VapC is a bacterial ribonuclease, the toxin of a toxin–antitoxin pair. The site considered here is a mostly helical surface with adjoining loops, mixing hydrophobic and charged side chains.

The target sequence: MVIDTSALVAILTDEPDAELLEGAVADDPVRTMSTASYLETAIVIESRFGEPGGRELDLWLHRASVALVAVDADQADAARLAYRRYGKGRHRAGLNYGDCFSYALAKVSGQPLLFKGEAFRLTDVAAVH

The starting binder, a nanobody: QVQLQESGGGLVQAGGSLRLSCAASAAINDDMVLGWYRQAPGKERAAAAAAIRRNKTFAADSVKGRFTISRDNAKNTVYLQMNSLKPEDTAVYYCAAWLDIWSDEKYWGQGTQVTVSS

Folding the sequences together gives this model.
Amino acid sequence: MVIDTSALVAILTDEPDAELLEGAVADDPVRTMSTASYLETAIVIESRFGEPGGRELDLWLHRASVALVAVDADQADAARLAYRRYGKGRHRAGLNYGDCFSYALAKVSGQPLLFKGEAFRLTDVAAVH
Amino acid sequence: QVQLQESGGGLVQAGGSLRLSCAASAAINDDMVLGWYRQAPGKERAAAAAAIRRNKTFAADSVKGRFTISRDNAKNTVYLQMNSLKPEDTAVYYCAAWLDIWSDEKYWGQGTQVTVSS
């Protein structure tokens, strides 16, 4: 699977569906996250919760054995096409800049995406569950 | 728009306790991020001391086990219980809020001085 920022923030802040999301992660032996999504998560968490939040993020990724995948040119091309088709102001899905990297990694790797909210549901990305 | 007002600061001896309160001008709820930040003398920026969202709390290592953040949604109030105070805890303490985890809009209080004497 690929883990989107929306799912990881939900897990780290114990949203009502955090247990369901963690269960989905536990059921998949292949766990990846874009380095772009990692940075977005760190910015959201650390700006609200400080260094303690950042430590919980890094510990969780370590314990879950999540591989951080660098953004390459193939992913940049996939992200560009995703924004063209599904981007904010172009489509009801309304993908923002950060969403396009999670989408791109999922498409290039052939892996399903773990996420929250409706944006990705309105795209052709394969979803976890 | 949320306005935040801190109270409960003051002078206390080392080993003492204080409880800071932060009154919000609007209803607070479980989706909000609520926190206490502190700026020590000579520091350029305030650092997170404690924060809460829903039932999940975060605390800086320097205050873990001594400070407890809580909230009362019915009273629109956030609390910081500060126990076993040390001179190093001397700072201006700010209440802060985000309407939800995804909001870029952050609201700050005016700050309250806490001074811990040896």

Numbering is sequential along each chain and follows no antibody scheme. All structures and effects described here are computed, not measured, and real binding may differ.

At the start, binder Val33, Ala51, Arg53, Phe58 and Ile101 surround target Phe49, while binder Tyr37, Ile101 and Ser103 hydrogen-bond to target Arg48. Each round modifies the baseline, meaning the best design so far.

In round 1, the Ala51Phe and Ile101Glu variant is expected to bind far less avidly than the baseline. Ala51 in CDR2 rests on target Phe49, and Ile101 in CDR3 lies against target Val9, Val44, Arg48 and Phe49. The variant cannot be placed reliably, perhaps because of crowding or a charge among hydrophobic groups.

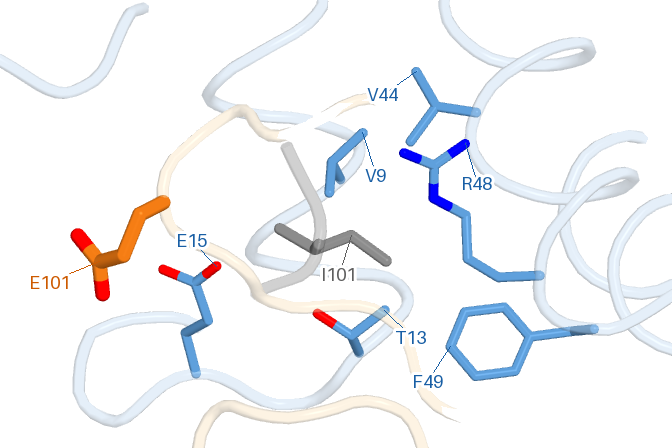
Ile101Glu overlaid on the baseline pose near target Val9, Val44 and Phe49, with the old side chain gray, the new one orange and target residues blue. The close-ups each come from a single predicted structure, whose polar contacts are dashed; the discussion ignores those that don't recur across predictions.

Round 2 combines Arg54Thr and Phe58Leu in CDR2, giving a much weaker predicted binder. Arg54 originally touches target Pro16, and Phe58 covers target Phe49, Pro52, Gly53 and Glu56. No dependable complex emerges; leucine may cover too little surface, but either substitution could be responsible.

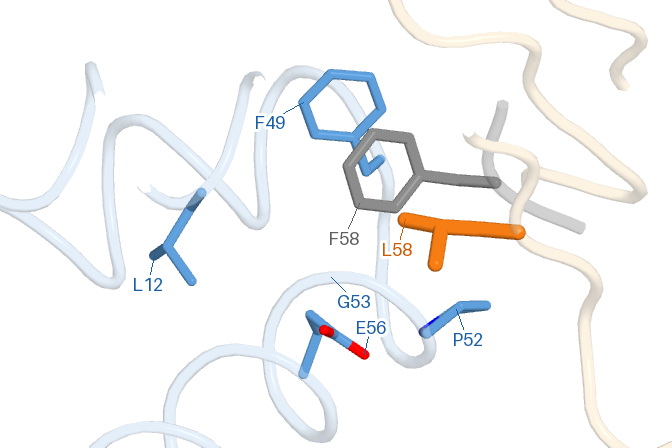
Phe58Leu beside target Phe49, Pro52, Gly53 and Glu56.

In round 3, the predicted effect of Arg54Leu, Lys56Tyr and Ser103Val on binding is severely detrimental. Tyrosine cannot reproduce the salt bridge from CDR2's Lys56 to target Glu56, and branched valine might disturb the backbone hydrogen bond from Ser103 to target Arg48. Both explanations are tentative, since the variant's position is unresolved.

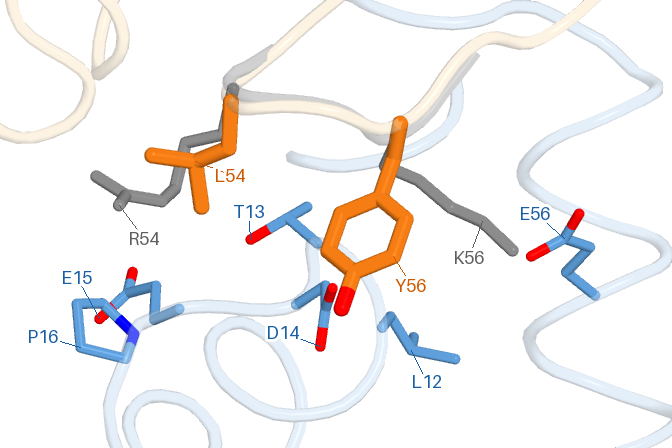
Lys56Tyr and Arg54Leu overlaid on the baseline pose near target Glu15, Pro16 and Glu56.

With Val33Trp, Ala59Lys and Trp98Asp in round 4, the modelled complex weakens sharply and loses any clear arrangement. In the baseline, Val33 in CDR1 meets target Arg48 and Phe49, Trp98 in CDR3 meets target Ser47 and Arg48, and Ala59 is peripheral. Adding one large ring while removing another plausibly spoils the fit.

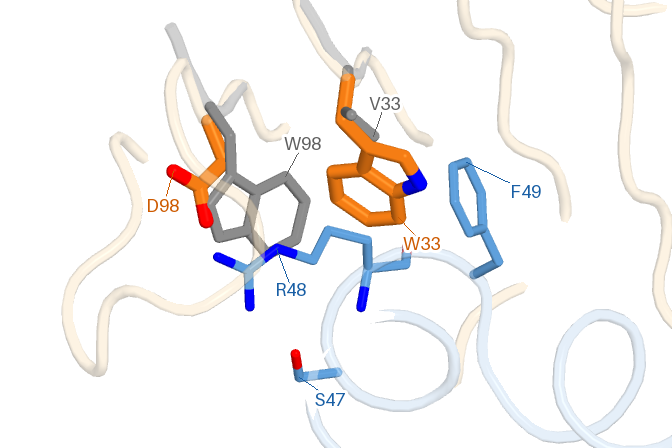
Val33Trp and Trp98Asp overlaid on the baseline pose near target Ser47, Arg48 and Phe49.

Round 5's Ala59Tyr and Ser103Glu variant is predicted to bind more avidly, and becomes the baseline. The substituted residues' contacts do not explain why: Tyr59 still only grazes target Pro52 and Arg55, and Glu103 keeps the backbone bond to target Arg48. Elsewhere, binder Ala50 and Ile52 replace Ala51 and Arg53 against target Phe49, and Ile52 reaches target Thr13 as Arg53 loses its hydrogen bond there.

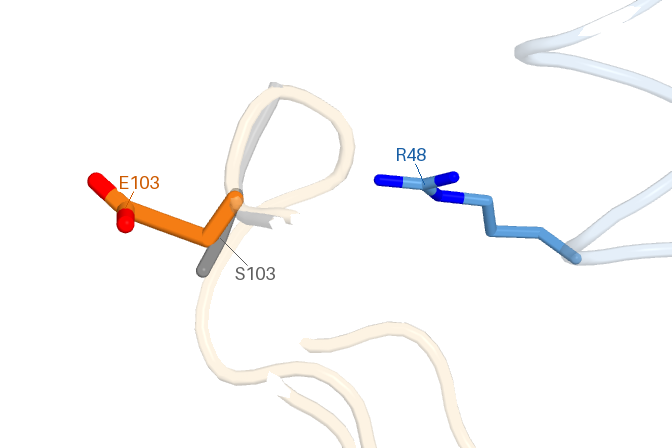
Ser103Glu beside target Arg48.

Round 6 introduces Arg53Gly and Phe58Tyr, and the variant is a far weaker predicted binder, with no trustworthy placement. Glycine gives up the salt bridge from Arg53 to target Glu15 and may loosen CDR2, while tyrosine adds a hydroxyl to the ring that lay on target Phe49. This round alone cannot separate the two.

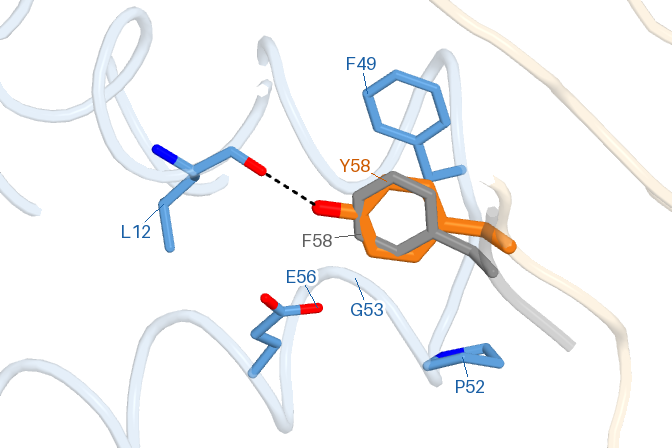
Phe58Tyr near target Phe49, Pro52, Gly53 and Glu56.

In round 7, the expected effect of Tyr59Trp and Ile101Arg is strongly detrimental, leaving the binding geometry uncertain. Tyr59 hardly meets the target, so suspicion falls on the charge replacing Ile101 beside target Val9, Val44 and Phe49. This echoes round 1, although neither round isolates the position.

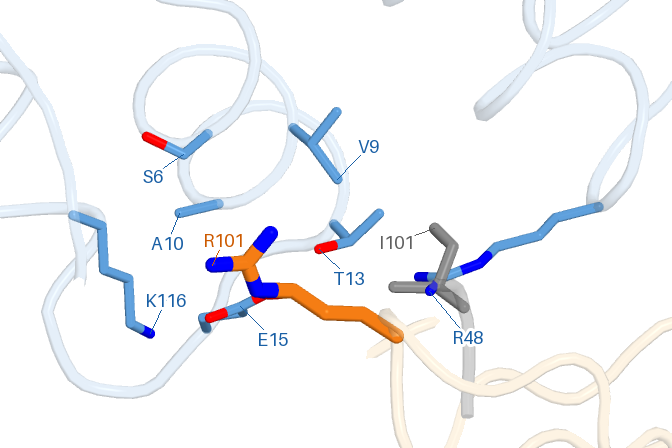
Ile101Arg near target Val9, Thr13, Glu15 and Arg48.

Owing to Arg53Tyr, Phe58Tyr and Lys106Ala in round 8, the modelled complex strengthens greatly, and all three are carried forward. Tyr53 trades the salt bridge with target Glu15 for a hydrogen bond and adds packing against target Thr13 and Phe49; a ring with a polar tip seems to suit this mixed surface. Tyr58 retains only target Phe49 and Gly53, and position 106 makes no lasting contact before or after. Binder Lys56 gains a hydrogen bond to the backbone of target Leu12, and Ala51 returns to target Phe49 as Ala50 and Ile52 withdraw. Since round 6 also contains Phe58Tyr, the contrast probably arises at position 53.

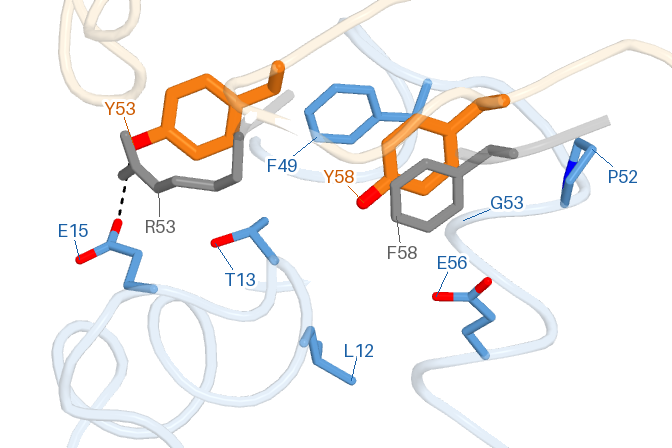
Phe58Tyr and Arg53Tyr with target Thr13, Glu15, Phe49 and Gly53.

Round 9's Asn55Arg and Glu103Ser variant is expected to bind about as well as the baseline, which stays. Binder position 55 has no stable partner in either form. Position 103 bonds to target Arg48 through its backbone, which serine supplies as readily as glutamate.

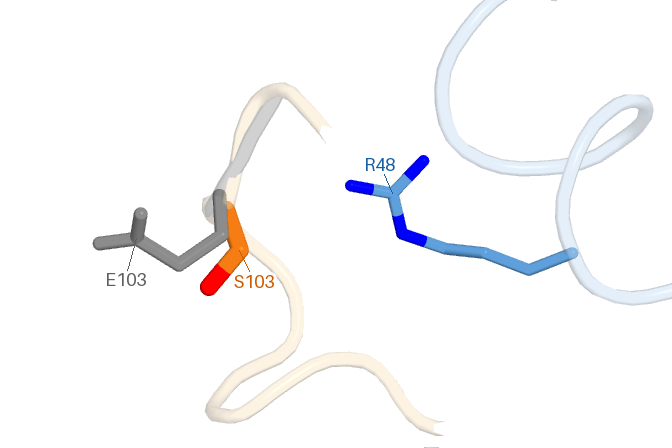
Glu103Ser beside target Arg48.

Round 10 brings Arg54Leu, Tyr58Trp, Asp100Ser and Glu103Ser, producing a stronger predicted binder and a new baseline. Trp58 keeps target Phe49, exchanges target Gly53 for Thr13, and hydrogen-bonds to target Glu56, as suits a broad ring bearing an NH donor. Leu54 settles against target Glu15, which arginine only brushed. Ser100 now grazes target Arg48, Ser103 preserves its backbone bond, and framework Tyr37 gains packing on that same arginine. No single substitution can claim the gain.

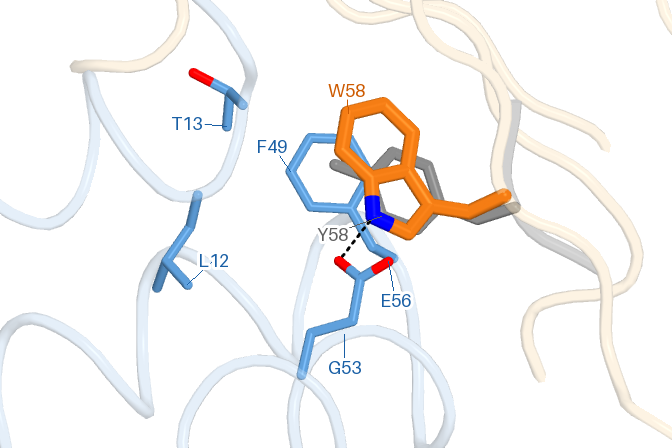
Tyr58Trp among target Thr13, Phe49, Gly53 and Glu56.

In round 11, the computed effect of Leu54Arg and Trp58Phe is detrimental. Arg54 scarcely reaches target Glu15. Phe58 lies on target Phe49, Gly53 and Glu56, but loses target Thr13 and cannot donate tryptophan's hydrogen bond. Binder Lys56 also releases target Leu12. Together, Leu54 and Trp58 therefore appear to matter.

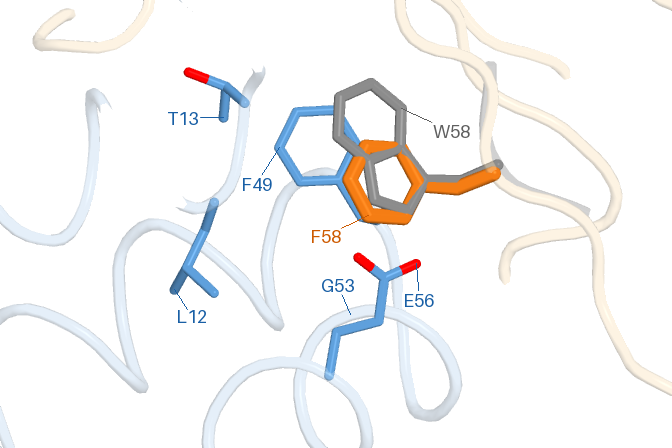
Trp58Phe near target Leu12, Thr13, Phe49 and Glu56.

With Lys56Arg and Tyr59Val in round 12, the complex is predicted to hold about as before, and the baseline is unchanged. Arginine, also positive, preserves the bridge to target Glu56 and the bond to target Leu12, while its packing moves from target Thr13 to Asp14. Val59 remains marginal. Binder Trp58 loses its hydrogen bond and Ile101 leaves target Val44, while binder Asp61 gains a backbone hydrogen bond with target Glu51 that brings like charges close.

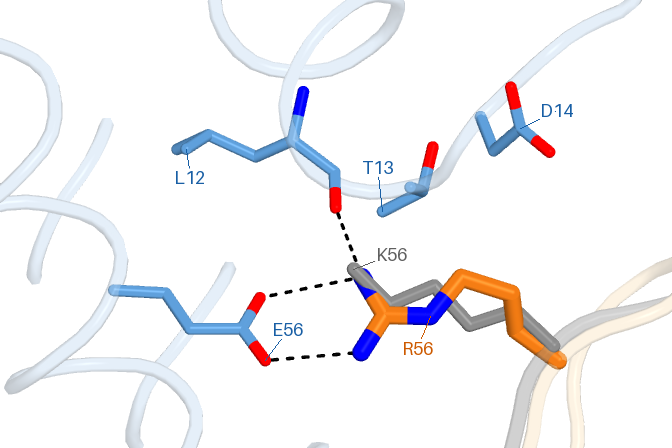
Lys56Arg with target Leu12, Thr13, Asp14 and Glu56.

Round 13's Tyr53Gln, Trp98Phe and Ile101Phe variant is predicted to bind far less avidly. It removes the ring lying on target Thr13 and Phe49, shrinks the one over target Ser47 and Arg48, and enlarges the residue beside target Val44. Without a credible structure, the loss cannot be apportioned.

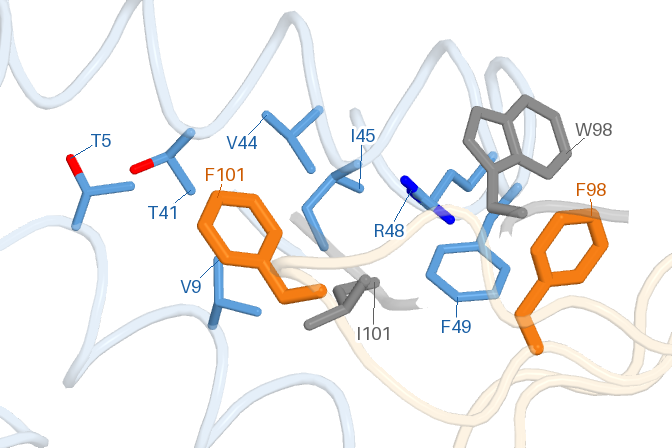
Ile101Phe and Trp98Phe near target Val9, Val44, Arg48 and Phe49.

Round 14 pairs Tyr59His with Ile101Leu, yielding a roughly equivalent predicted binder that is not adopted. Leucine touches target Val9 in place of Val44, keeping target Phe49 and the backbone bond to target Arg48, so a similar aliphatic residue seems acceptable. His59, like tyrosine, merely skims target Pro52, and binder Asp61 again approaches target Glu51.

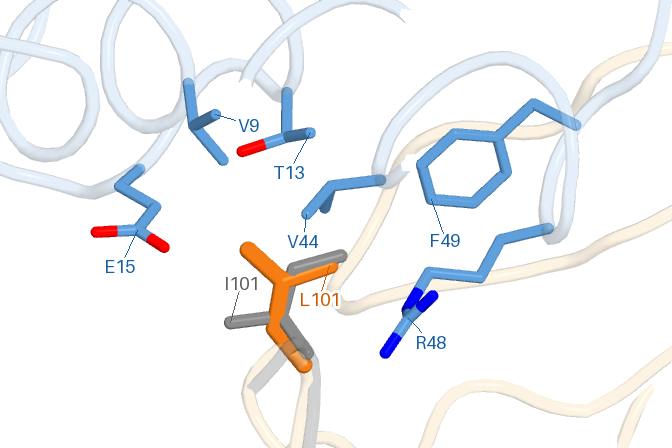
Ile101Leu among target Val9, Val44, Arg48 and Phe49.

In round 15, the predicted effect of Ala51Glu, Tyr53Lys and Ser103Trp is heavily detrimental, and no convincing complex forms. Both Ala51 and Tyr53 contact target Phe49, where charged replacements would probably pay a price for shedding water. Tryptophan's bulk might also displace the backbone that bonds to target Arg48.

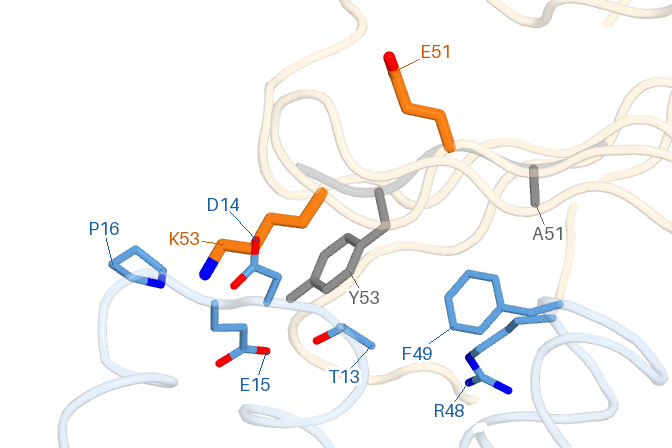
Tyr53Lys and Ala51Glu overlaid on the baseline pose near target Thr13, Glu15 and Phe49.

Owing to Leu34Phe, Leu54Arg, Trp58Phe and Tyr59Ala in round 16, the modelled complex weakens greatly. Phe58 lies over target Phe49, Pro52, Gly53 and Glu56, without tryptophan's Thr13 contact or hydrogen bond. Binder Lys56 loses target Leu12, and Tyr37 swaps packing on target Arg48 for a bond to the backbone of target Ser47. A new salt bridge from Arg54 to target Glu15 does not compensate. The drop exceeds that of round 11, yet position 34 stays off the target and position 59 marginal, so the contacts leave the difference unclear.

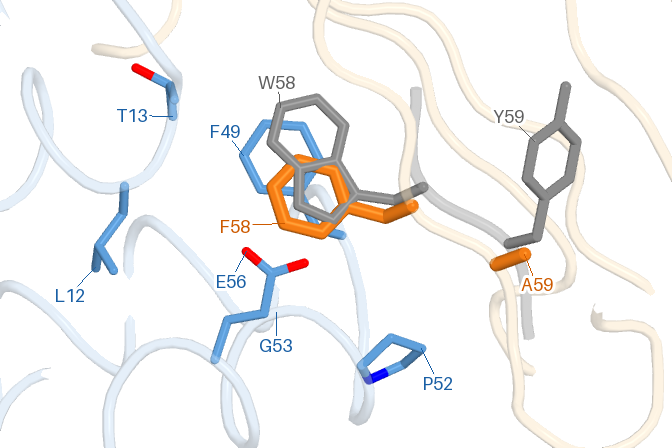
Trp58Phe and Tyr59Ala near target Thr13, Phe49, Pro52 and Glu56.

Round 17's variant, with Val33Tyr, Ala51Ser, Trp58Glu and Tyr59Phe, is expected to bind much less avidly, and its orientation is undetermined. The first three all alter residues touching target Phe49. Glutamate may be especially costly, removing an aromatic surface and putting negative charge near target Glu56.

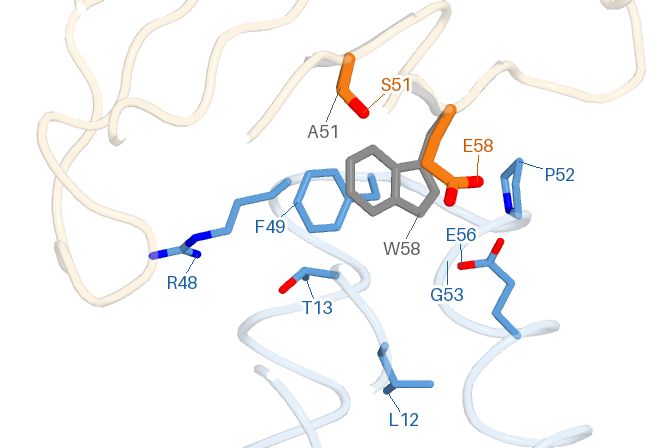
Trp58Glu and Ala51Ser overlaid on the baseline pose near target Thr13, Phe49 and Glu56.

In round 18, the Lys56Gln and Ile101Leu variant is a weaker predicted binder than the baseline. Neutral glutamine touches target Asp14 but loses lysine's hold on target Leu12, Thr13 and Glu56. Leu101 keeps isoleucine's contacts and adds target Val9, while binder Tyr37 loses its packing on target Arg48. Because Ile101Leu is tolerated in round 14, Lys56Gln is the likelier cause.

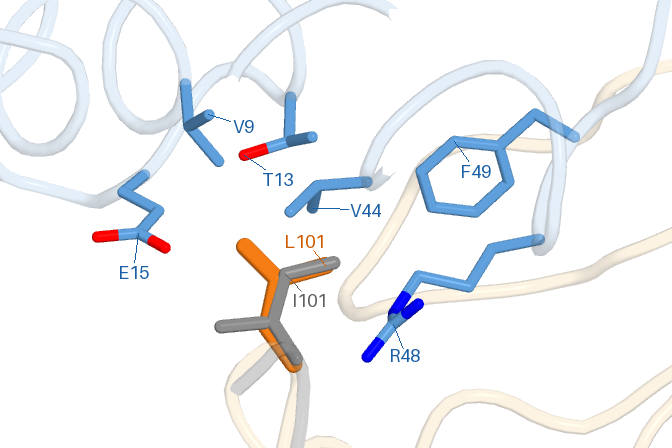
Ile101Leu beside target Val9, Val44, Arg48 and Phe49.

The best design overall comes from round 10, with a confidently modelled interface and far better predicted binding than the start. It carries Arg53Tyr, Arg54Leu, Phe58Trp, Ala59Tyr, Asp100Ser and Lys106Ala.

Its sequence: QVQLQESGGGLVQAGGSLRLSCAASAAINDDMVLGWYRQAPGKERAAAAAAIYLNKTWYADSVKGRFTISRDNAKNTVYLQMNSLKPEDTAVYYCAAWLSIWSDEAYWGQGTQVTVSS

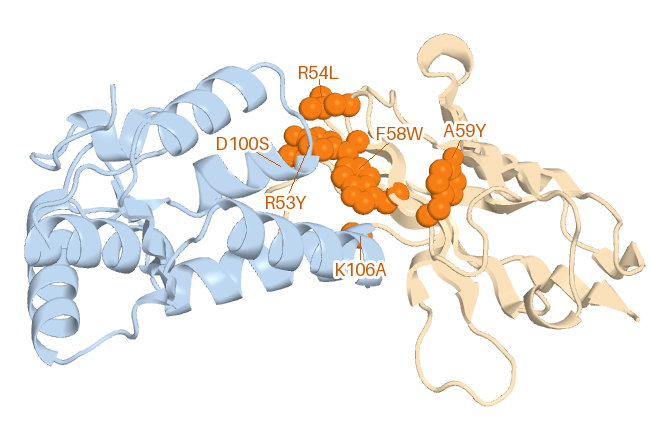
The final complex, with the target pale blue, the binder pale orange and side chains that differ from the start as orange spheres.

The predictions favor a binder that encloses target Phe49 and holds target Arg48. Small Val33 and Ala51, aromatic Tyr53 and Trp58, and isoleucine or leucine at 101 surround the phenylalanine. Binder Tyr37, Trp98 and the backbone at 101 and 103 engage the arginine, while Trp102 covers target Thr5, Ser6 and Val9, and Asp61 pairs with target Arg55.

In CDR2, the favored rings at 53 and 58 also donate hydrogen bonds, to target Glu15 and Glu56 respectively, alongside leucine at 54 and lysine or arginine at 56. Positions 55 and 59 appear more permissive. Although every round changes several residues together, the predictions argue against charge at 51 or 101, large rings at 33 or 51, shrinking Trp58 or Trp98, replacing Tyr53 with a flexible polar side chain, and removing the positive charge at 56.